# Mutations in an antibody Fv against the ribonuclease P protein

The target, the protein component of bacterial ribonuclease P: MIWRVRDRRTFQELRRRGRRVRSGTVSVTMLAPSPQTGDEPPRVAFAVSRKVGTAVVRNRLRRQVRAYLGEVRAADSARFPSGAWLFAIQPSAAEVDREALLRDVESCLERLVGSPR

The starting Fv, heavy and light variable domains: VH: QVQLVQSGAEVKKPGSSVKVSCKASGGNAINSWYHWVRQAPGQGLEYLGYILMIKDTANYNEKFKGRVTITADKSTSTAYMELSSLRSEDTAVYYCARHIVDKKDGPLGYWGQGTMVTVSS VL: DVVMTQSPLSLPVTLGQPASISCRSSQSLLYKNGNTMLYWFQQRPGQSPRRLIYKASNRDSGVPDRFSGSGSGTDFTLKISRVEAEDVGVYYCMQWTTDSFTFGQGTKLEIK

Modelled complex:
């Protein structure tokens, strides 16, 4: 199960204090959960500028990434743990296929989950 | 299943330091908080602090800030608590306890066996 | 700091009779996510503590159903419907609304 980031404060904290990585067509920012909320599902937000494409294209990209994250979470929660997560989809994402986009997402998850370095 | 195995008992002199280890097995050992709690003989429980092993981020009870250092080694799934400038009132059993990220039951669900630290001259 | 006050501190009970332990906090334990951050622990003689109840009223796996937790806000109760010999030990309540846990003083349960 995956929740949405719903409050402005969490979004602001993601931008101010989040750990950020980039791989190709996506940039991912993550905040670790507080211990008191560590049993909650991951919360997801998207940043997809108008430069990426039309509203139809932007919505399609959000759906593709969200569906993939749901699959990862269901298969192994350790690969996509609790916390707050911002997925910034770059304009180049509109020029690649679904597999390439999701490979970039997977790379970001592995870098954020595997090391605090 | 989930286990926490702590290092053996220690006898220390005042002014020295002690470092207690807590090796985790089972579940998501790296994606867990490790909490440290102590109990002086005949006394209640006192919280020291925690570490989230995957982020290597520690947080401390302000009462012990400056004397306690909590660390972790992801490669061995081991958390550590070091207490410096030991005094006789630091004589206690030191426990580690584990909280697995994404588990609904929350903190202190799994406890180590405890490590007796005796501070005497 | 959130102060946790237990009563009684000593609780002699006849086997088979009920026992009730009170815990009061100096401020509400309702956390911003809607959870009540109150936990109960049992420590049998010579053993590590064991969590009994999480989030005020949820029994941990393997905890007998004679144990129940209740309460909200600042007032909480642990009940044992029929005390058994194995229930001897010290019981602690604990709060976790901040990054630092605080425990009650403990209630020593004894068979009289």
């Amino acid at each position: 199960m995956i929740w949405r980031v719903r409050d402005r404060r969490t979004f602001q904290e993601l931008r101010r204090r989040g750990r950020r990585v980039r791989s190709g067509t996506v940039s991912v920012t993550m905040l670790a959960p507080s211990p008191q909320t560590g049993d909650e599902p991951p919360r997801v937000a998207f940043a997809v500028s108008r430069k990426v494409g039309t509203a139809v294209v932007r919505n399609r990209l959000r759906r593709q990434v969200r569906a993939y994250l749901g699959e990862v979470r269901a298969a192994d929660s350790a690969r996509f743990p609790s916390g707050a997560w911002l997925f910034a989809i770059q304009p180049s994402a509109a020029e690649v296929d679904r597999e390439a986009l999701l490979r970039d997402v997977e790379s970001c998850l592995e870098r954020l989950v595997g090391s605090p370095r | 299943q989930v286990q926490l195995v702590q290092s053996g008992a220690e006898v220390k002199k005042p002014g020295s330091s002690v470092k207690v280890s807590c090796k985790a097995s089972g579940g998501n050992a790296i994606n867990s908080w490790y909490h440290w709690v102590r109990q002086a003989p005949g006394q209640g429980l006192e919280y020291l602090g925690y570490i989230l092993m995957i982020k290597d981020t520690a947080n401390y009870n302000e009462k012990f800030k400056g004397r306690v250092t909590i660390t972790a080694d992801k490669s061995t799934s081991t958390a550590y608590m070091e207490l410096s400038s030991l005094r006789s009132e630091d004589t206690a059993v030191y426990y580690c306890a584990r909280h697995i990220v994404d588990k609904k039951d929350g903190p202190l669900g799994y406890w180590g066996q405890g490590t007796m630290v005796t501070v005497s001259s | 700091d959130v102060v946790m006050t237990q009563s009684p501190l000593s609780l002699p009970v006849t086997l088979g009779q009920p026992a009730s332990i009170s815990c009061r906090s100096s401020q509400s334990l309702l956390y911003k996510n809607g959870n009540t951050m109150l936990y109960w622990f049992q420590q049998r003689p010579g053993q590590s503590p064991r969590r009994l109840i999480y989030k005020a009223s949820n029994r941990d796996s393997g905890v007998p159903d004679r144990f129940s937790g209740s309460g909200s806000g600042t007032d909480f109760t642990l009940k044992i419907s029929r005390v058994e010999a194995e229930d001897v030990g010290v019981y602690y309540c604990m709060q976790w609304t901040t990054d630092s846990f605080t425990f009650g003083q403990g209630t020593k349960l004894e068979i009289k």

The site centred on a target loop running from Ala32 to Glu40, with outlying contacts at Arg73, Ser82 and Val113. Antibody residues are marked heavy or light and numbered sequentially along each chain. All structures and outcomes here were computed, with no measured affinities behind them. Each trial made a mutation in the parent sequence, meaning the best design up to that point.

## The CDR3 loops

When heavy V101T was introduced into the starting sequence, predicted binding weakened. The valine, in CDR-H3, had only grazed target Gly38, Pro81 and Ser82. Threonine is similar in size but more polar. It could not be placed reliably, so the contacts offered no explanation.

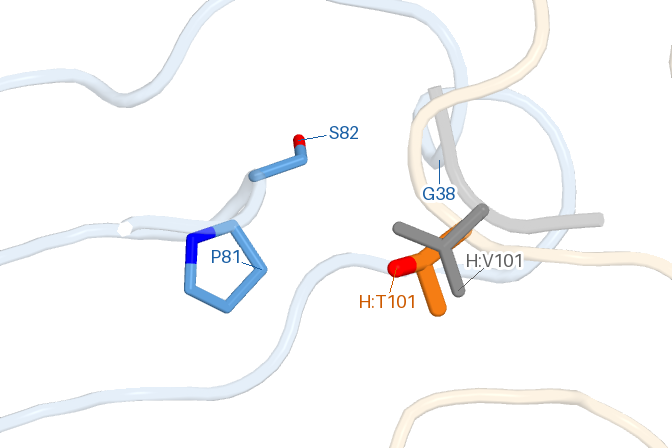
Heavy V101T near target Gly38, Pro81 and Ser82, with the old side chain gray, the new one orange and target residues blue. Here and below, any dashes link polar atoms that lie close in one sampled model; the text counts only contacts that most of the models share.

Judged against the parent sequence, the light T97I variant's predicted hold was neither firmer nor looser. Threonine and isoleucine alike just brushed target Gln36 from CDR-L3, and the threonine stayed.

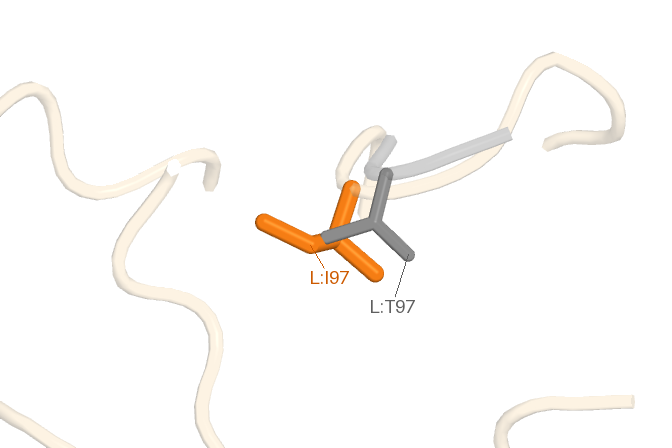
Light T97I, with no target residue close enough to be drawn.

## CDR-H2 and CDR-H1 around target Pro33

Carrying heavy K55F, the modelled complex appeared far more stable than that of the parent sequence. The CDR-H2 lysine had rested against target Ala32 alone, whereas phenylalanine also reached Met30, Pro33, Pro81, Trp85 and Val113. This nonpolar patch probably suited an aromatic ring much better than a flexible, charged chain. Nearby, heavy Leu52 met target Pro33 and heavy Ile54 met target Ala78, while heavy Asp102 moved a hydrogen bond from the target's Ser82 backbone to Ser77. The mutation was carried forward.

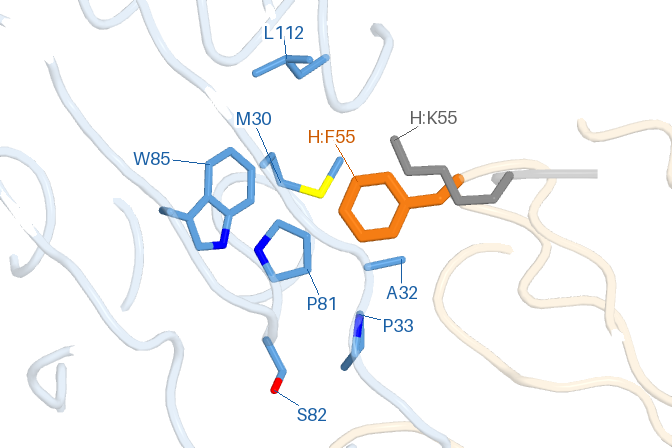
Heavy K55F among target Met30, Ala32, Pro33, Pro81 and Trp85.

Heavy W33F was predicted to make the Fv a tighter binder than its parent sequence. In CDR-H1, tryptophan had covered target Pro33, Pro35 and Gly38, and phenylalanine lay against Ser34, Pro35 and Gly38. Hydrogen bonds appeared from heavy His99 to target Asp39 and from the light Trp96 backbone to target Gln36. Heavy Val101 closed on target Gly38, although heavy Asp102 lost its salt bridge to target Arg73. The smaller ring may have let the loop settle better between the chains. This mutation was also kept.

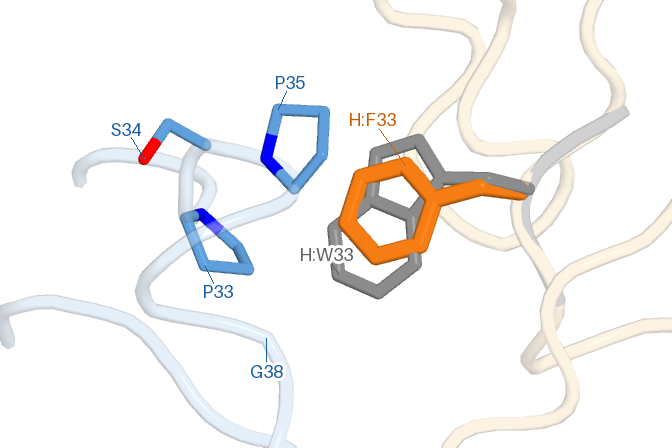
Heavy W33F beside target Pro33, Ser34, Pro35 and Gly38.

When heavy F55Y was introduced into the parent sequence, predicted binding was essentially unchanged. Tyrosine preserved the ring's contacts with target Met30, Ala32, Pro33, Pro81 and Trp85, and added a hydrogen bond to the Ser82 backbone. That bond perhaps only repaid the cost of taking a hydroxyl out of water. Phenylalanine remained.

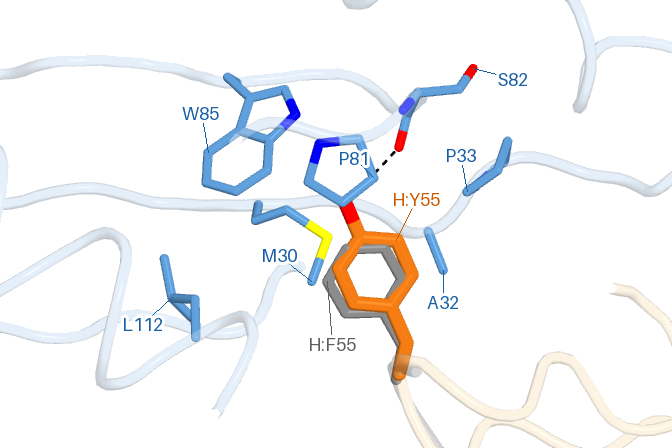
Heavy F55Y among target Met30, Ala32, Pro33, Pro81, Ser82 and Trp85.

## CDR-L3 beside target Gln36

The light T98L variant's computed hold matched that of the parent sequence. Threonine had made a backbone hydrogen bond to target Gln36, while leucine found no lasting contact. Heavy Lys104 also left target Asp39. Gains elsewhere may have compensated: heavy Asn31 met target Ala78, heavy His99 met target Pro35, and the salt bridge to target Arg73 returned. The mutation was not kept.

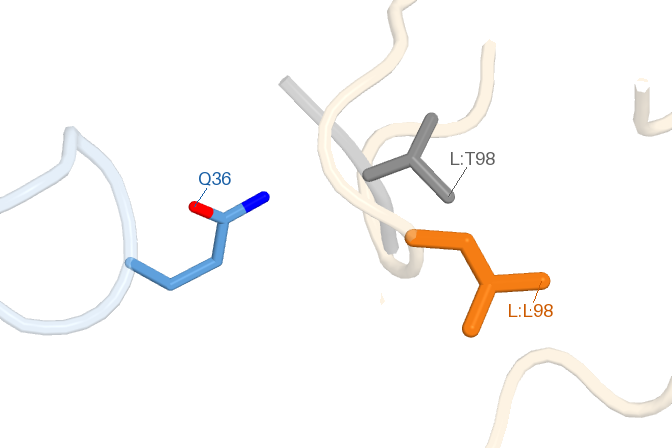
Light T98L next to target Gln36.

Carrying light D99S, the modelled complex appeared as stable as that of the parent sequence. Aspartate had skimmed target Ser34 and Gln36, and serine skimmed only Gln36, so the charge seemed to matter little in this background. Heavy Phe55 gained a backbone hydrogen bond to target Arg19 without evident benefit, and the aspartate was retained.

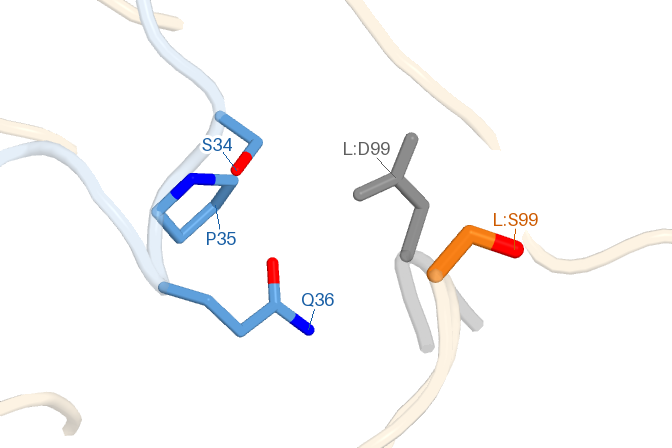
Light D99S near target Ser34, Pro35 and Gln36.

## CDR-H1 over target Pro35

Heavy F33Y was predicted to give a far looser binder than the parent sequence. Tyrosine hydrogen-bonded to the backbone of target Pro33 and still lay against Pro35, but gave up phenylalanine's contacts with Ser34 and Gly38. The bond from heavy His99 to target Asp39 also disappeared. The hydroxyl plausibly pushed the loop out of a close fit, costing more than its new bond returned. Phenylalanine stayed.

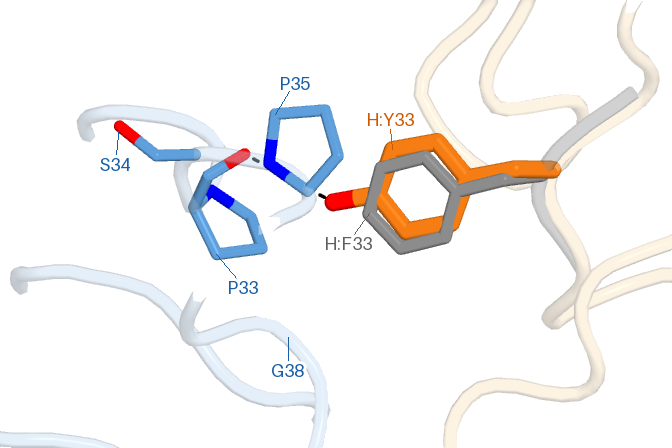
Heavy F33Y beside target Pro33, Ser34, Pro35 and Gly38.

## CDR-L3 along target Pro35 and Gln36

When light T97V was introduced into the parent sequence, predicted binding improved. Valine, like threonine, made only glancing contact with target Gln36, and the gains lay elsewhere. Light Asp99 hydrogen-bonded to target Gln36, light Phe101 met target Pro35, and the heavy Gly106 backbone bonded to target Asp39. A methyl in place of the hydroxyl may have adjusted CDR-L3 without adding bulk. Isoleucine had been neutral, though in an earlier parent sequence, so hydrophobicity alone seemed insufficient. Valine was carried forward.

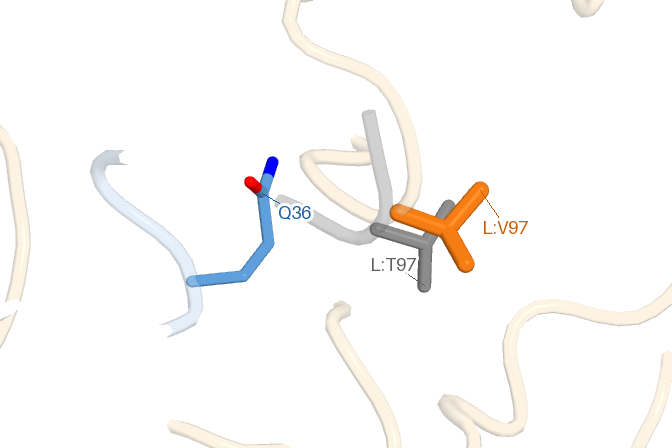
Light T97V next to target Gln36.

Judged against this new parent sequence, the light W96L variant's predicted hold was looser. Leucine kept tryptophan's contacts with target Pro35 and Gln36, including the backbone hydrogen bond. However, heavy Phe33 lost target Gly38, heavy His99 lost its bond to target Asp39, and heavy Lys104 left that same residue. New contacts from heavy His99 to target Pro35 and from heavy Asp102 to target Gly38 and Arg73 apparently fell short of compensating. The flat ring may have helped position the loop, and it was retained.

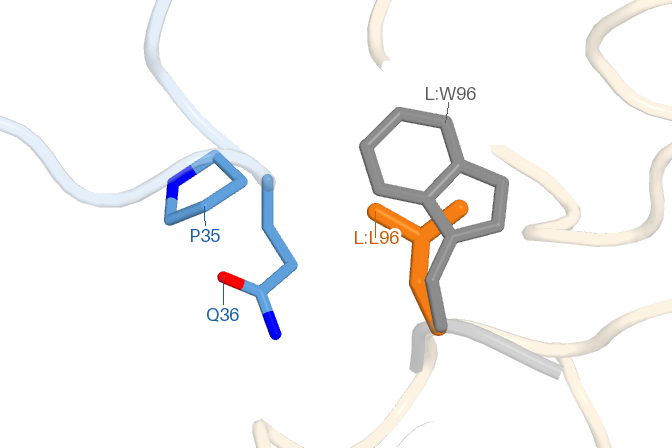
Light W96L against target Pro35 and Gln36.

Carrying light T98Q, the modelled complex appeared less stable than that of the parent sequence. Its backbone bond to target Gln36 survived, but light Asp99 lost its own bond to that residue, light Phe101 left target Pro35, and heavy Phe33 left target Pro33. Since leucine had been tolerated earlier, the cause was perhaps less the added size than the disturbance of contacts formed in the meantime. Threonine remained.

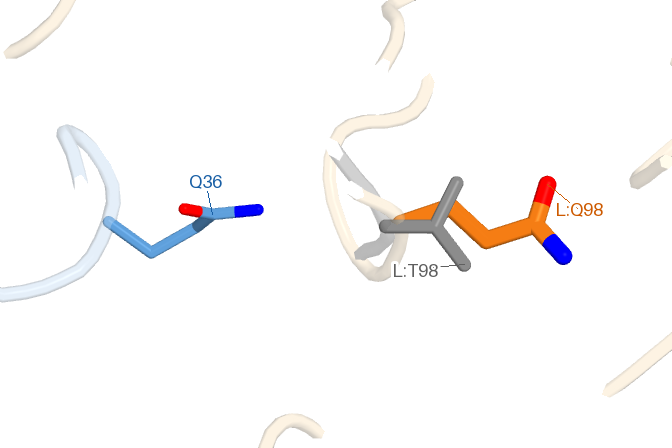
Light T98Q next to target Gln36.

Light W96H was predicted to make binding neither tighter nor looser than in the parent sequence. Histidine maintained the contacts with target Pro35 and Gln36 and the backbone bond. Heavy His99 additionally met target Pro35, and light Asn33 hydrogen-bonded to target Glu40. Set beside leucine, this suggested that a flat aromatic ring mattered more than its size. Tryptophan stayed.

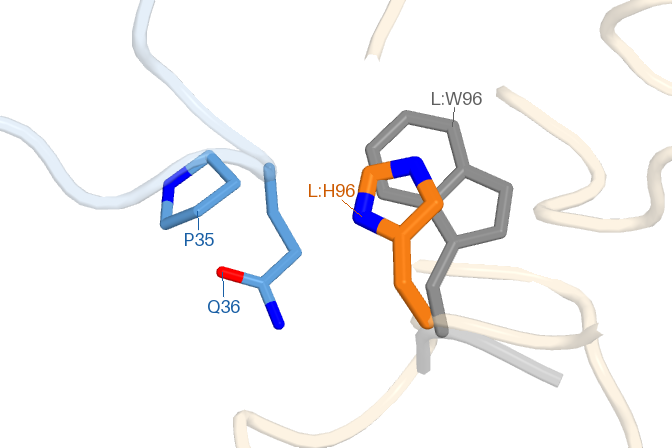
Light W96H against target Pro35 and Gln36.

## The heavy chain near target Ala78 and Asp39

When heavy N31V was introduced into the parent sequence, predicted binding weakened greatly. The CDR-H1 asparagine had lightly touched target Ala78 and Pro81, whereas valine sat firmly against Ala78. Heavy His99 gained target Pro35, but heavy Phe33 lost target Gly38 and heavy Gly106 lost its bond to target Asp39. Branching next to the backbone may have distorted CDR-H1, although the contacts did not fully explain so large a drop. The mutation was discarded.

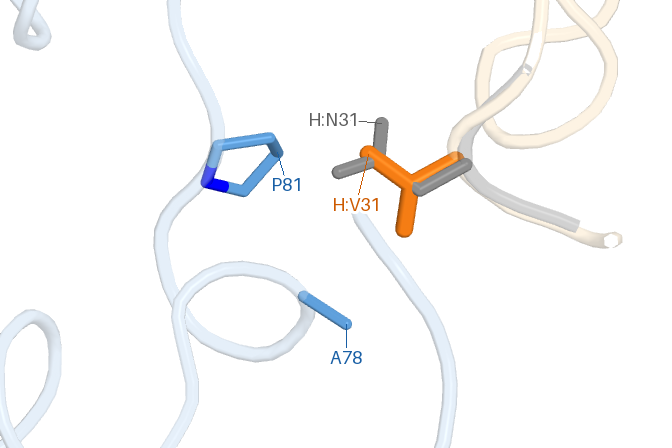
Heavy N31V near target Ala78 and Pro81.

The heavy K104P variant's computed hold was looser than that of the parent sequence. The CDR-H3 lysine had lain against the oppositely charged target Asp39, which proline scarcely reached, and the heavy Gly106 bond to that aspartate was lost too. Heavy His99 gained target Pro35 and the salt bridge to target Arg73 returned, but removing a charge and restricting the backbone probably cost more. Lysine was kept.

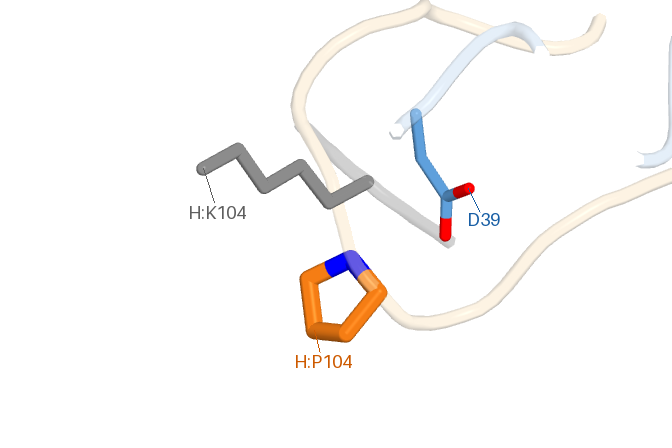
Heavy K104P next to target Asp39.

## The whole interface

The best design combined heavy W33F + heavy K55F + light T97V. It was predicted to bind far better than the start, and its interface was modelled with confidence.

Its sequence: VH: QVQLVQSGAEVKKPGSSVKVSCKASGGNAINSFYHWVRQAPGQGLEYLGYILMIFDTANYNEKFKGRVTITADKSTSTAYMELSSLRSEDTAVYYCARHIVDKKDGPLGYWGQGTMVTVSS VL: DVVMTQSPLSLPVTLGQPASISCRSSQSLLYKNGNTMLYWFQQRPGQSPRRLIYKASNRDSGVPDRFSGSGSGTDFTLKISRVEAEDVGVYYCMQWVTDSFTFGQGTKLEIK

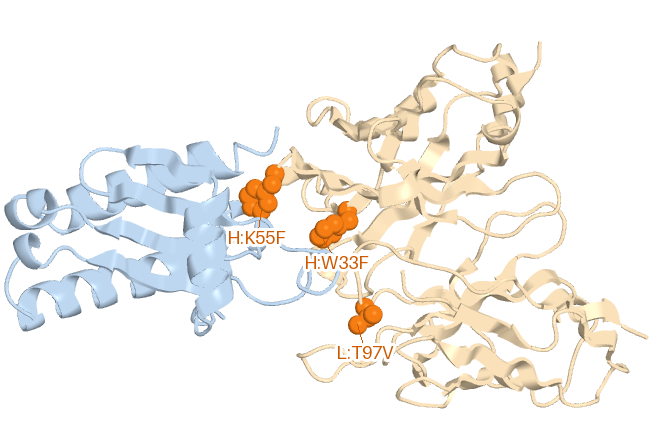
The final complex, with the target pale blue, the Fv pale orange and the side chains that differ from the start as orange spheres.

The predictions favored an aromatic ring, phenylalanine or tyrosine, at heavy 55 to cover the target's nonpolar patch around Met30, Pro81 and Trp85. Along target Pro35 and Gln36 they favored phenylalanine at heavy 33, a flat ring at light 96 and a compact, nonpolar valine at light 97. Target Asp39 was held by heavy His99, Lys104 and the Gly106 backbone, and losing hydrogen bonds there repeatedly accompanied weaker predicted binding.

The predictions argued most strongly against tyrosine at heavy 33 and valine in place of heavy Asn31. They also disfavored threonine at heavy 101, proline at heavy 104, leucine at light 96 and glutamine at light 98. Overall, they favored preserving the fit of the whole target loop over adding a local contact at its expense.